Designing a nanobody against Azonexaceae lysozyme

Target lysozyme sequence: MMIDSGGAAFLAAAIIRKHEGLRLAPYFCPAGKLTVGYGHVILPHEVDLRAGVTAEEAEALMLRDLAWALYAARDVGRVLAGGQAAALASLVFNIGPEAWRGSTIRRMVMAGDMAGAAAQFSRWNKAGGKVLPGLVARRADERHYFEGDLWIG

Starting nanobody, numbered sequentially like the target: QVQLVESGGGLVQAGGSLTLSCVASGRTISNYDMGWFRQAPGKEREFVAAIFAGAGITNYADSVKGRFTISRDDAKNTVYLQMNSLKPEETAVYYCAAERPTPYKGSGRPFEYWGQGTQVTVSS

Predicted complex (target, then binder):
């Protein structure tokens, strides 16, 4: 896989690979959705994905989903540092752009309240109505990158 | 906007059966993933069953596999939950839910649209 020269996308992909893991065969995620690869929910028209994916296909799906998640994460009316953009892109990849657009964390970022926004990561620790230790760990990791070095992403 | 109205709940003896219905309005549900969730007193809402848009793939919570069947009738804009061999611990409010398919898992967020719920009470 070629390294994304954008920095934020590269870091976000690393966070996603770490916390989503790779599953070549379809499975049902804790939220009850048919999923494959690095956490890609199989869409109705993606019939071929129901048979599973190669590692290369999983990577391509993840990068495609991430591109849109990163776009949504950056849609906040201000320039984000690379770690901030990466952390938010990883969060959006997990919770979905719609939940992101209605979130308190996005509103705080738009208002420039980065300390408040950082504190909001831990609110997103459930799937299927249950707190998951994996999500608790992921939110802490994402917060760490969000609060880290300020660099152009 | 999708509105969902559940019906078919009630009191049933342990070992009995019920069929829940969920009628949707506002939009056709053929392009929506549909699900049933339940919430017992003092507990968090939990997943019961889902039927996905397209090929009609289904998924069930382990606790109900083999006893519950989700189905859809797109012509009637309706989703059903057939519940057989009911147990007292399945007493709960049952909710119908709908969501547009999305490549994102939506962790920390339930389905986009919810009904008001229908009470199921299973007596011993």
């Amino acid at each position: 896989m070629m390294i994304d020269s954008g920095g934020a996308a590269f870091l976000a992909a690393a966070i996603i690979r770490k916390h989503e893991g790779l599953r070549l065969a379809p499975y049902f995620c804790p939220a009850g959705k048919l999923t494959v690869g690095y956490g890609h929910v199989i869409l109705p028209h993606e019939v071929d994905l129901r048979a599973g994916v190669t590692a290369e296909e999983a990577e391509a799906l993840m990068l495609r989903d991430l591109a849109w998640a990163l776009y949504a994460a950056r849609d906040v009316g201000r320039v984000l540092a690379g770690g901030q953009a990466a952390a938010l892109a990883s969060l959006v990849f997990n919770i979905g752009p719609e939940a992101w657009r209605g979130s308190t964390i996005r509103r705080m970022v738009m208002a420039g309240d980065m300390a408040g926004a950082a504190a909001q990561f831990s609110r997103w620790n459930k799937a299927g109505g249950k707190v998951l230790p994996g999500l608790v760990a992921r939110r802490a990791d994402e917060r760490h990158y969000f609060e880290g070095d300020l660099w152009i992403g | 906007q999708v509105q969902l109205v559940e019906s078919g709940g009630g009191l049933v003896q342990a070992g009995g059966s019920l069929t829940l219905s969920c009628v949707a309005s506002g939009r056709t549900i053929s392009n929506y993933d549909m699900g049933w969730f339940r919430q017992a007193p003092g507990k968090e809402r939990e997943f019961v069953a889902a039927i996905f848009a397209g090929a009609g793939i289904t998924n069930y919570a382990d606790s109900v596999k083999g006893r519950f069947t989700i189905s859809r009738d797109d012509a009637k804009n309706t989703v059903y939950l057939q519940m057989n061999s009911l147990k007292p611990e399945e007493t709960a409010v049952y909710y119908c839910a709908a969501e547009r398919p999305t490549p994102y898992k939506g962790s920390g967020r339930p389905f986009e649209y919810w009904g008001q719920g229908t009470q199921v009470t299973v007596s011993s």

All structures and binding effects here come from computation, not experiment.

1. Problem: With the starting nanobody as the reference, what does R100K/T102L do to binding? Solution: It greatly weakens predicted binding. In the binder's CDR3 loop, Arg100 has no stable target contact and Thr102 only grazes target Lys33, Val41 and Leu43. These sparse contacts do not explain the loss, and the mutant has no reliable pose.

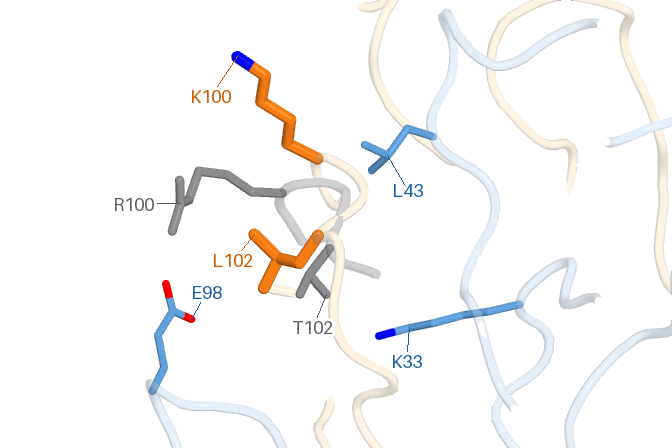
R100K/T102L, with old side chains in gray, new ones in orange, and target Lys33, Leu43 and Glu98 in blue. Throughout, dashed lines are the polar contacts of just the one model drawn; the text follows the consensus of the predictions, so the two can differ.

2. Problem: Is the I57E/K105G mutant going to bind the target worse? Solution: Yes, worse, by prediction. In the reference, CDR2 Ile57 rests against target Arg50, while CDR3 Lys105 forms a salt bridge with target Glu20 and touches Cys29 and Val41. The mutant cannot be placed confidently, and either mutation could be responsible.

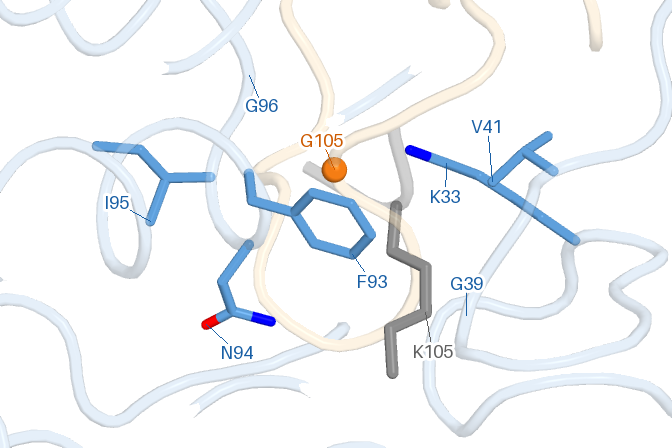
K105G among target Lys33, Val41, Phe93 and Asn94.

3. Problem: Briefly, what is the expected effect of S107G/F111Y? Solution: It is expected to have little effect, so the reference stays. Binder Ser107 hydrogen-bonds to target Asn94 and lies against Leu135, whereas glycine only brushes target Ile95 and Trp124. Neither ring at CDR3 position 111 makes a lasting contact. The serine's interactions appear dispensable here.

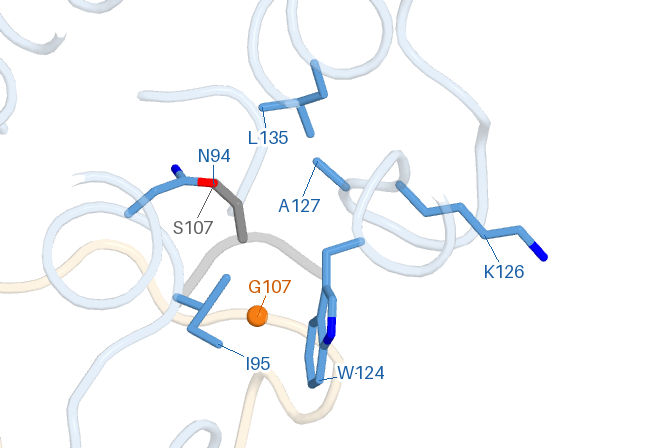
S107G near target Asn94, Ile95, Trp124 and Leu135.

4. Problem: Does A55W/G106F/S107D weaken the interaction? Solution: Yes, the modelled interaction weakens. CDR2 Ala55 scarcely reaches target Arg50, but binder Gly106 and Ser107 both form backbone hydrogen bonds with target Asn94. Bulk or charge may disturb that close approach, although no dependable pose shows which mutation matters.

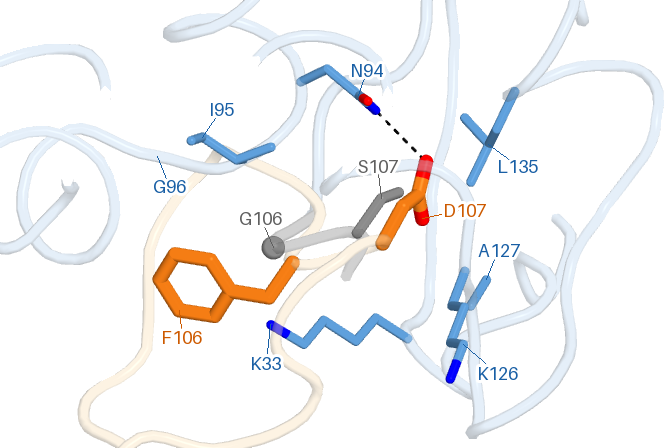
G106F/S107D beside target Lys33, Asn94 and Lys126.

5. Problem: Indicate whether I57V/N59G raises, lowers or preserves binding. Solution: It lowers predicted binding. In CDR2, Ile57 contacts target Arg50, and Asn59 lies against target Phe28 while hydrogen-bonding to the Gly32 backbone. Shortening both side chains plausibly removes support, though the mutant's placement is uncertain.

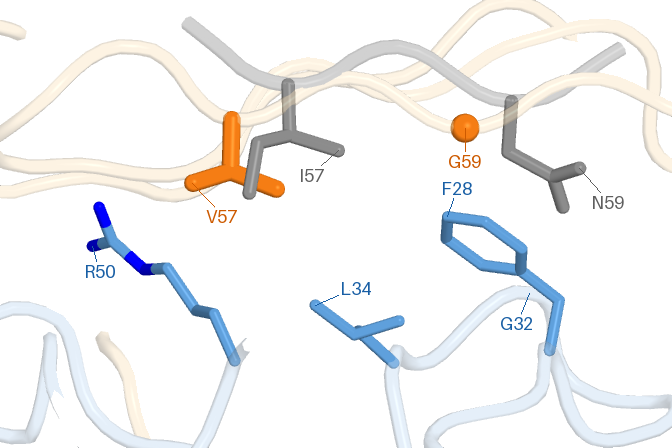
I57V/N59G with target Phe28, Gly32 and Arg50.

6. Problem: What does F52L/G54I/K105S do to binding? Solution: It greatly strengthens predicted binding, and this mutant becomes the reference. In CDR2, Leu52 contacts target Lys33 and Leu34, where phenylalanine meets Phe28 and Lys33. Binder Ile54 covers the nonpolar target patch of Ile42, Leu43 and Pro44, which glycine hardly reaches. Binder Ser105 gives up the salt bridge to target Glu20 and makes only light contacts. Elsewhere, binder Phe47 settles against target Ala31 and Gly32, and binder Ala50 against that same glycine. The three mutations together may allow a closer fit.

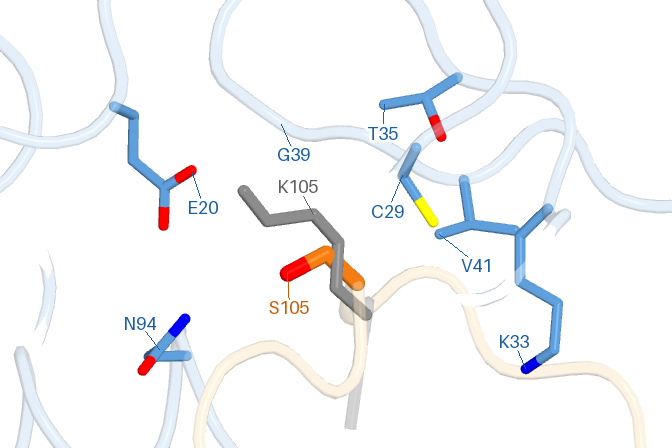
K105S near target Glu20, Cys29, Val41 and Asn94.

7. Problem: Will the Y104D/S107A mutant bind worse? Solution: Yes, it is predicted to bind far worse, with no reliable pose. Binder Tyr104 nestles against target Asp65, Phe93, Gly96 and Pro97 and hydrogen-bonds to the Asp65 backbone. Aspartate removes the ring and would bring like charges together. That seems the likelier cause, since binder Ala107 could in principle keep serine's backbone bond to target Asn94.

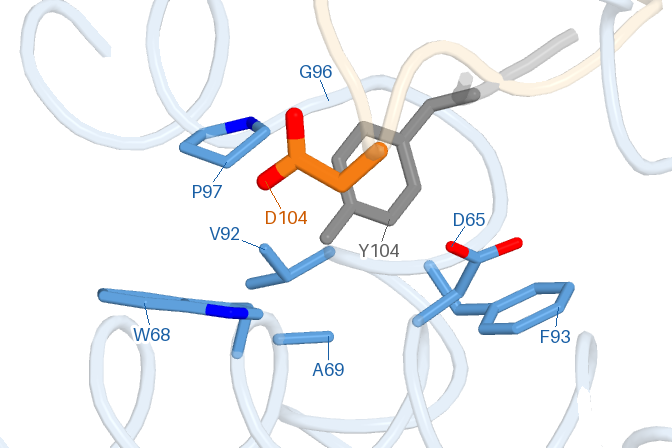
Y104D, laid onto the reference pose, by target Asp65, Phe93 and Pro97.

8. Problem: In short, what effect is expected from L52F/Y104F/F111Y? Solution: It is expected to diminish binding sharply. Binder Phe104 keeps the ring's packing, adds target Trp68 and loses the hydrogen bond. Binder Phe52 meets target Phe28, Gly32 and Lys33, while position 111 loses its hold on target Ala31 and Lys33. Binder Phe47 and Ala50 also part from target Ala31 and Gly32, respectively. This side of the interface seems to loosen, but this mutant alone cannot identify the cause.

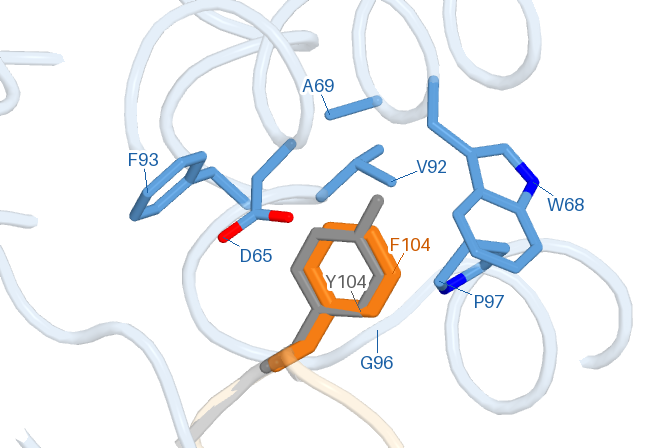
Y104F among target Asp65, Trp68, Phe93 and Pro97.

9. Problem: Does L52F/I54G weaken the interaction? Solution: Yes, the computed interaction weakens greatly, leaving the pose uncertain. The mutant replaces the leucine against target Lys33 and Leu34 and the isoleucine over target Ile42, Leu43 and Pro44. It amounts to the starting nanobody plus K105S, so that mutation alone does not reproduce the gain of mutant 6.

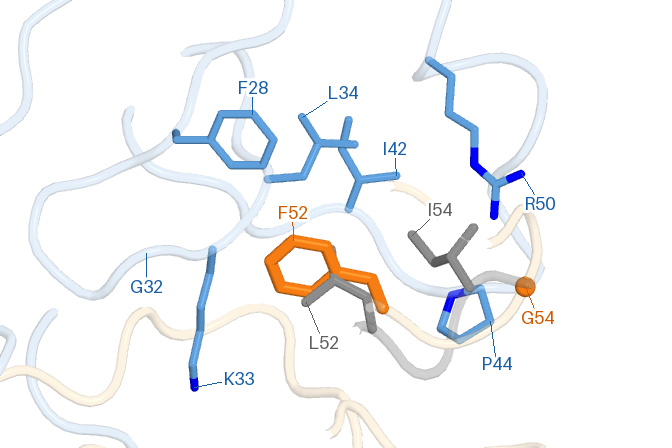
L52F/I54G with target Phe28, Lys33, Leu34 and Pro44.

10. Problem: Indicate whether Y104F/F111Y raises, lowers or preserves binding. Solution: It raises predicted binding and becomes the reference. Binder Phe104 retains the packing against target Asp65, Phe93, Gly96 and Pro97 without a hydroxyl. Binder Tyr111 keeps contact with target Ala31 and Lys33 and adds a hydrogen bond to the Ala31 backbone. Mutant 8 differs only by L52F, which isolates that mutation as harmful here, perhaps because the larger ring holds neighbouring residues off the target.

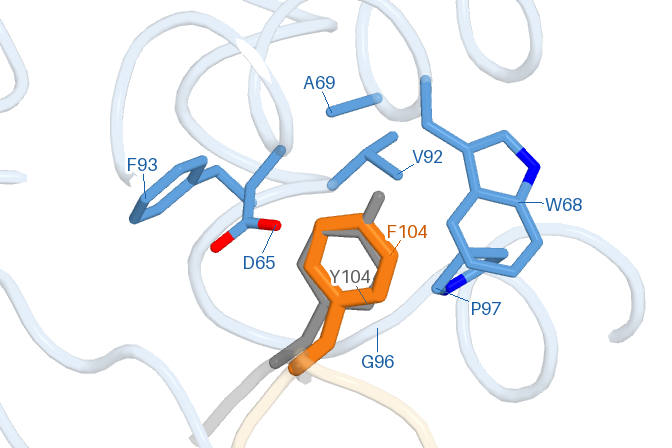
Y104F beside target Asp65, Phe93, Gly96 and Pro97.

11. Problem: What does N59W/P101F do to binding? Solution: It severely weakens predicted binding. Binder Asn59 sits against target Phe28, and CDR3 Pro101 against target Pro44. Large rings may not fit these sites, and losing proline may loosen the loop, but without a trustworthy pose both ideas remain tentative.

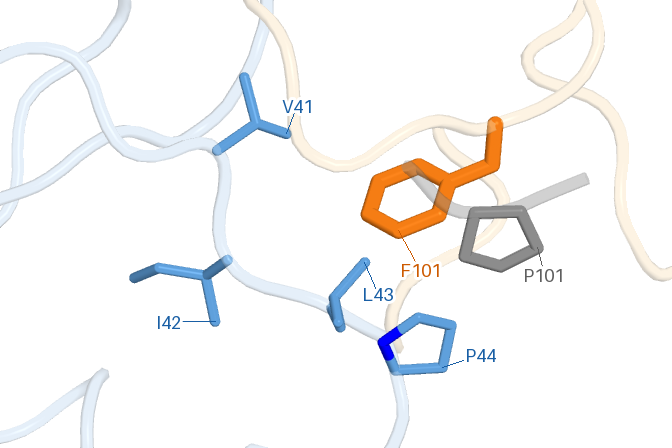
P101F near target Val41, Ile42, Leu43 and Pro44.

12. Problem: Is the D33E/G108R mutant going to bind worse? Solution: Yes, far worse in the prediction, with no settled pose. CDR1 Asp33 forms a salt bridge with target Lys33, and CDR3 Gly108 skims target Trp124 and Lys126. Glutamate keeps the charge but may overreach, while arginine could add crowding and repulsion near target Lys126.

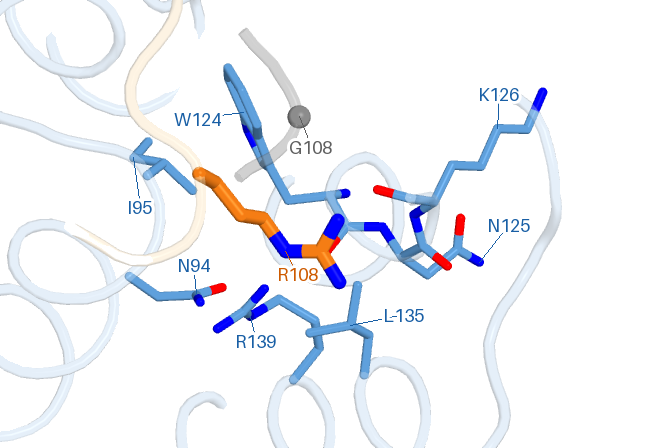
G108R, laid onto the reference pose, near target Trp124, Lys126 and Arg139.

13. Problem: What is the expected effect of E99Y/S105K? Solution: It is expected to diminish binding greatly. CDR3 Glu99 makes another salt bridge to target Lys33, and binder Ser105 now hydrogen-bonds to the target's Asn94 backbone. Tyrosine cannot supply the charge, and lysine, although accommodated in the starting design, may no longer fit. No reliable pose separates these possibilities.

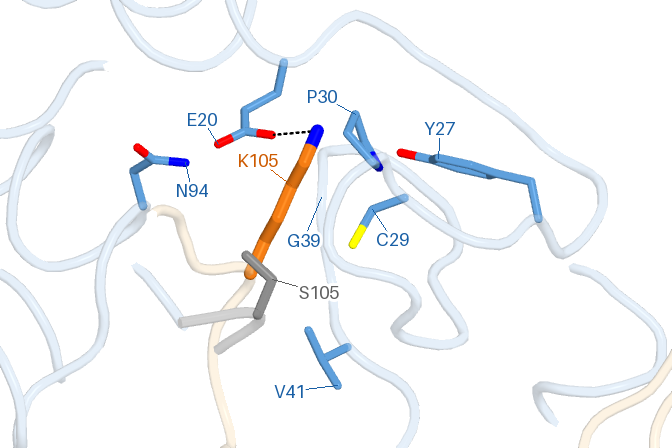
S105K among target Glu20, Cys29, Val41 and Asn94.

14. Problem: Does L52Y/R109W weaken the interaction? Solution: Yes, the predicted interaction is much weaker and its geometry uncertain. Binder Leu52 leans on target Lys33, and CDR3 Arg109 on target Glu98 and Ala99. Tyrosine may crowd position 52 as phenylalanine seems to, while tryptophan removes a positive charge beside an acidic target residue.

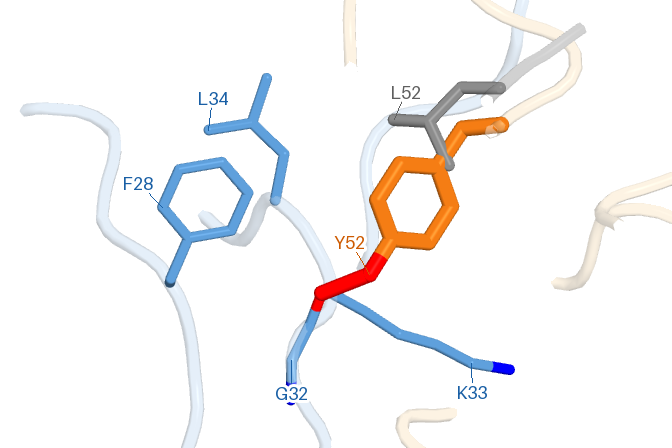
L52Y with target Phe28, Gly32, Lys33 and Leu34.

15. Problem: Indicate whether I54R/G106P raises, lowers or preserves binding. Solution: It roughly preserves predicted binding, and the reference stays. Binder Ile54 contacts target Ile42, Leu43, Pro44 and Arg50, of which arginine keeps only Pro44. Binder Pro106 meets target Ala31 and Lys33, whereas glycine grazes Asn94, Ile95 and Gly96, and binder Ile57 gains target Arg50. Gains and losses may cancel.

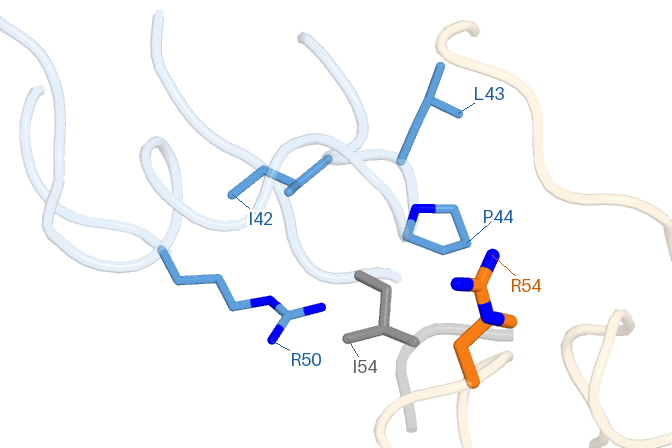
I54R beside target Ile42, Leu43, Pro44 and Arg50.

16. Problem: What does I54G/S107G do to binding? Solution: It strengthens predicted binding, giving a new reference. Binder Gly54 gives up isoleucine's packing and only brushes target Pro44, while binder Gly107 keeps the backbone bond to target Asn94. Binder Ile57 gains target Arg50, but binder Glu44 loses a salt bridge to target Lys126, and binder Arg109 leaves target Ala99. The contacts do not readily explain the gain; glycine may let the loops settle more comfortably.

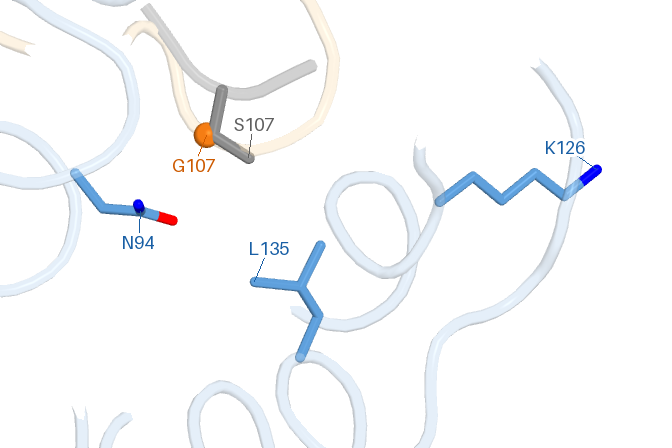
S107G near target Asn94, Lys126 and Leu135.

17. Problem: Will the G54Y/G107D mutant bind worse? Solution: Yes, its computed binding is worse. Binder Tyr54 makes firmer contact with target Pro44, but binder Asp107 loses the backbone bond to target Asn94. Binder Glu44 and Pro110 also leave target Gly129 and Ala31, respectively. Aspartate at 107 is a suspect, as in mutant 4, though neither mutant isolates it.

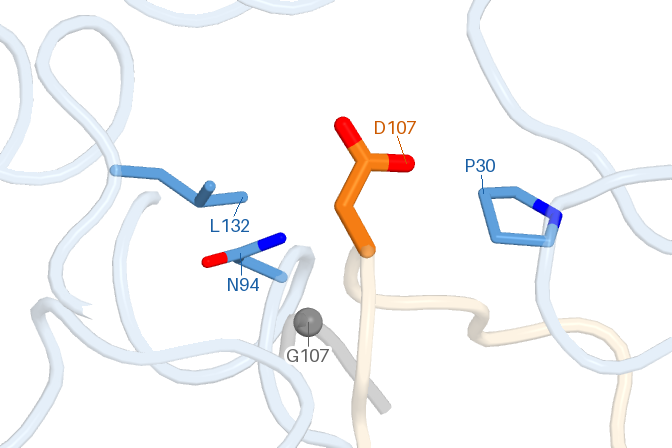
G107D with target Pro30, Asn94 and Leu132.

The best design is mutant 16, which carries F52L/Y104F/K105S/S107G/F111Y and is predicted to bind far better than the start, with a confidently modelled interface.

Its sequence: QVQLVESGGGLVQAGGSLTLSCVASGRTISNYDMGWFRQAPGKEREFVAAILAGAGITNYADSVKGRFTISRDDAKNTVYLQMNSLKPEETAVYYCAAERPTPFSGGGRPYEYWGQGTQVTVSS

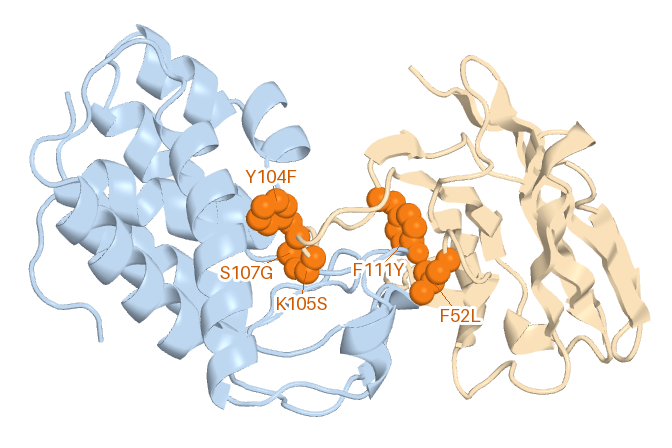
The final complex, with the target in pale blue, the binder in pale orange and side chains that differ from the start as orange spheres.

The predictions favor a binder whose CDR3 pairs with the target backbone: Pro103 with target Val41, and the small residues Ser105, Gly106 and Gly107 with target Asn94. They favor an aromatic ring at 104 against target Asp65, Trp68, Phe93, Gly96 and Pro97, with phenylalanine there doing best alongside Tyr111, which bonds to target Ala31. Around target Lys33, they favor the binder's acidic Asp33 and Glu99 and leucine rather than phenylalanine at 52. Binder Phe47, Ala50, Ile57 and Asn59 add packing along target Phe28, Ala31 and Gly32, while position 54 needs no large side chain.

Judging from combined mutations, the predictions argue against aspartate at 104 or 107, large rings at 59, 101 or 109, arginine at 108, and disturbing either salt bridge to target Lys33.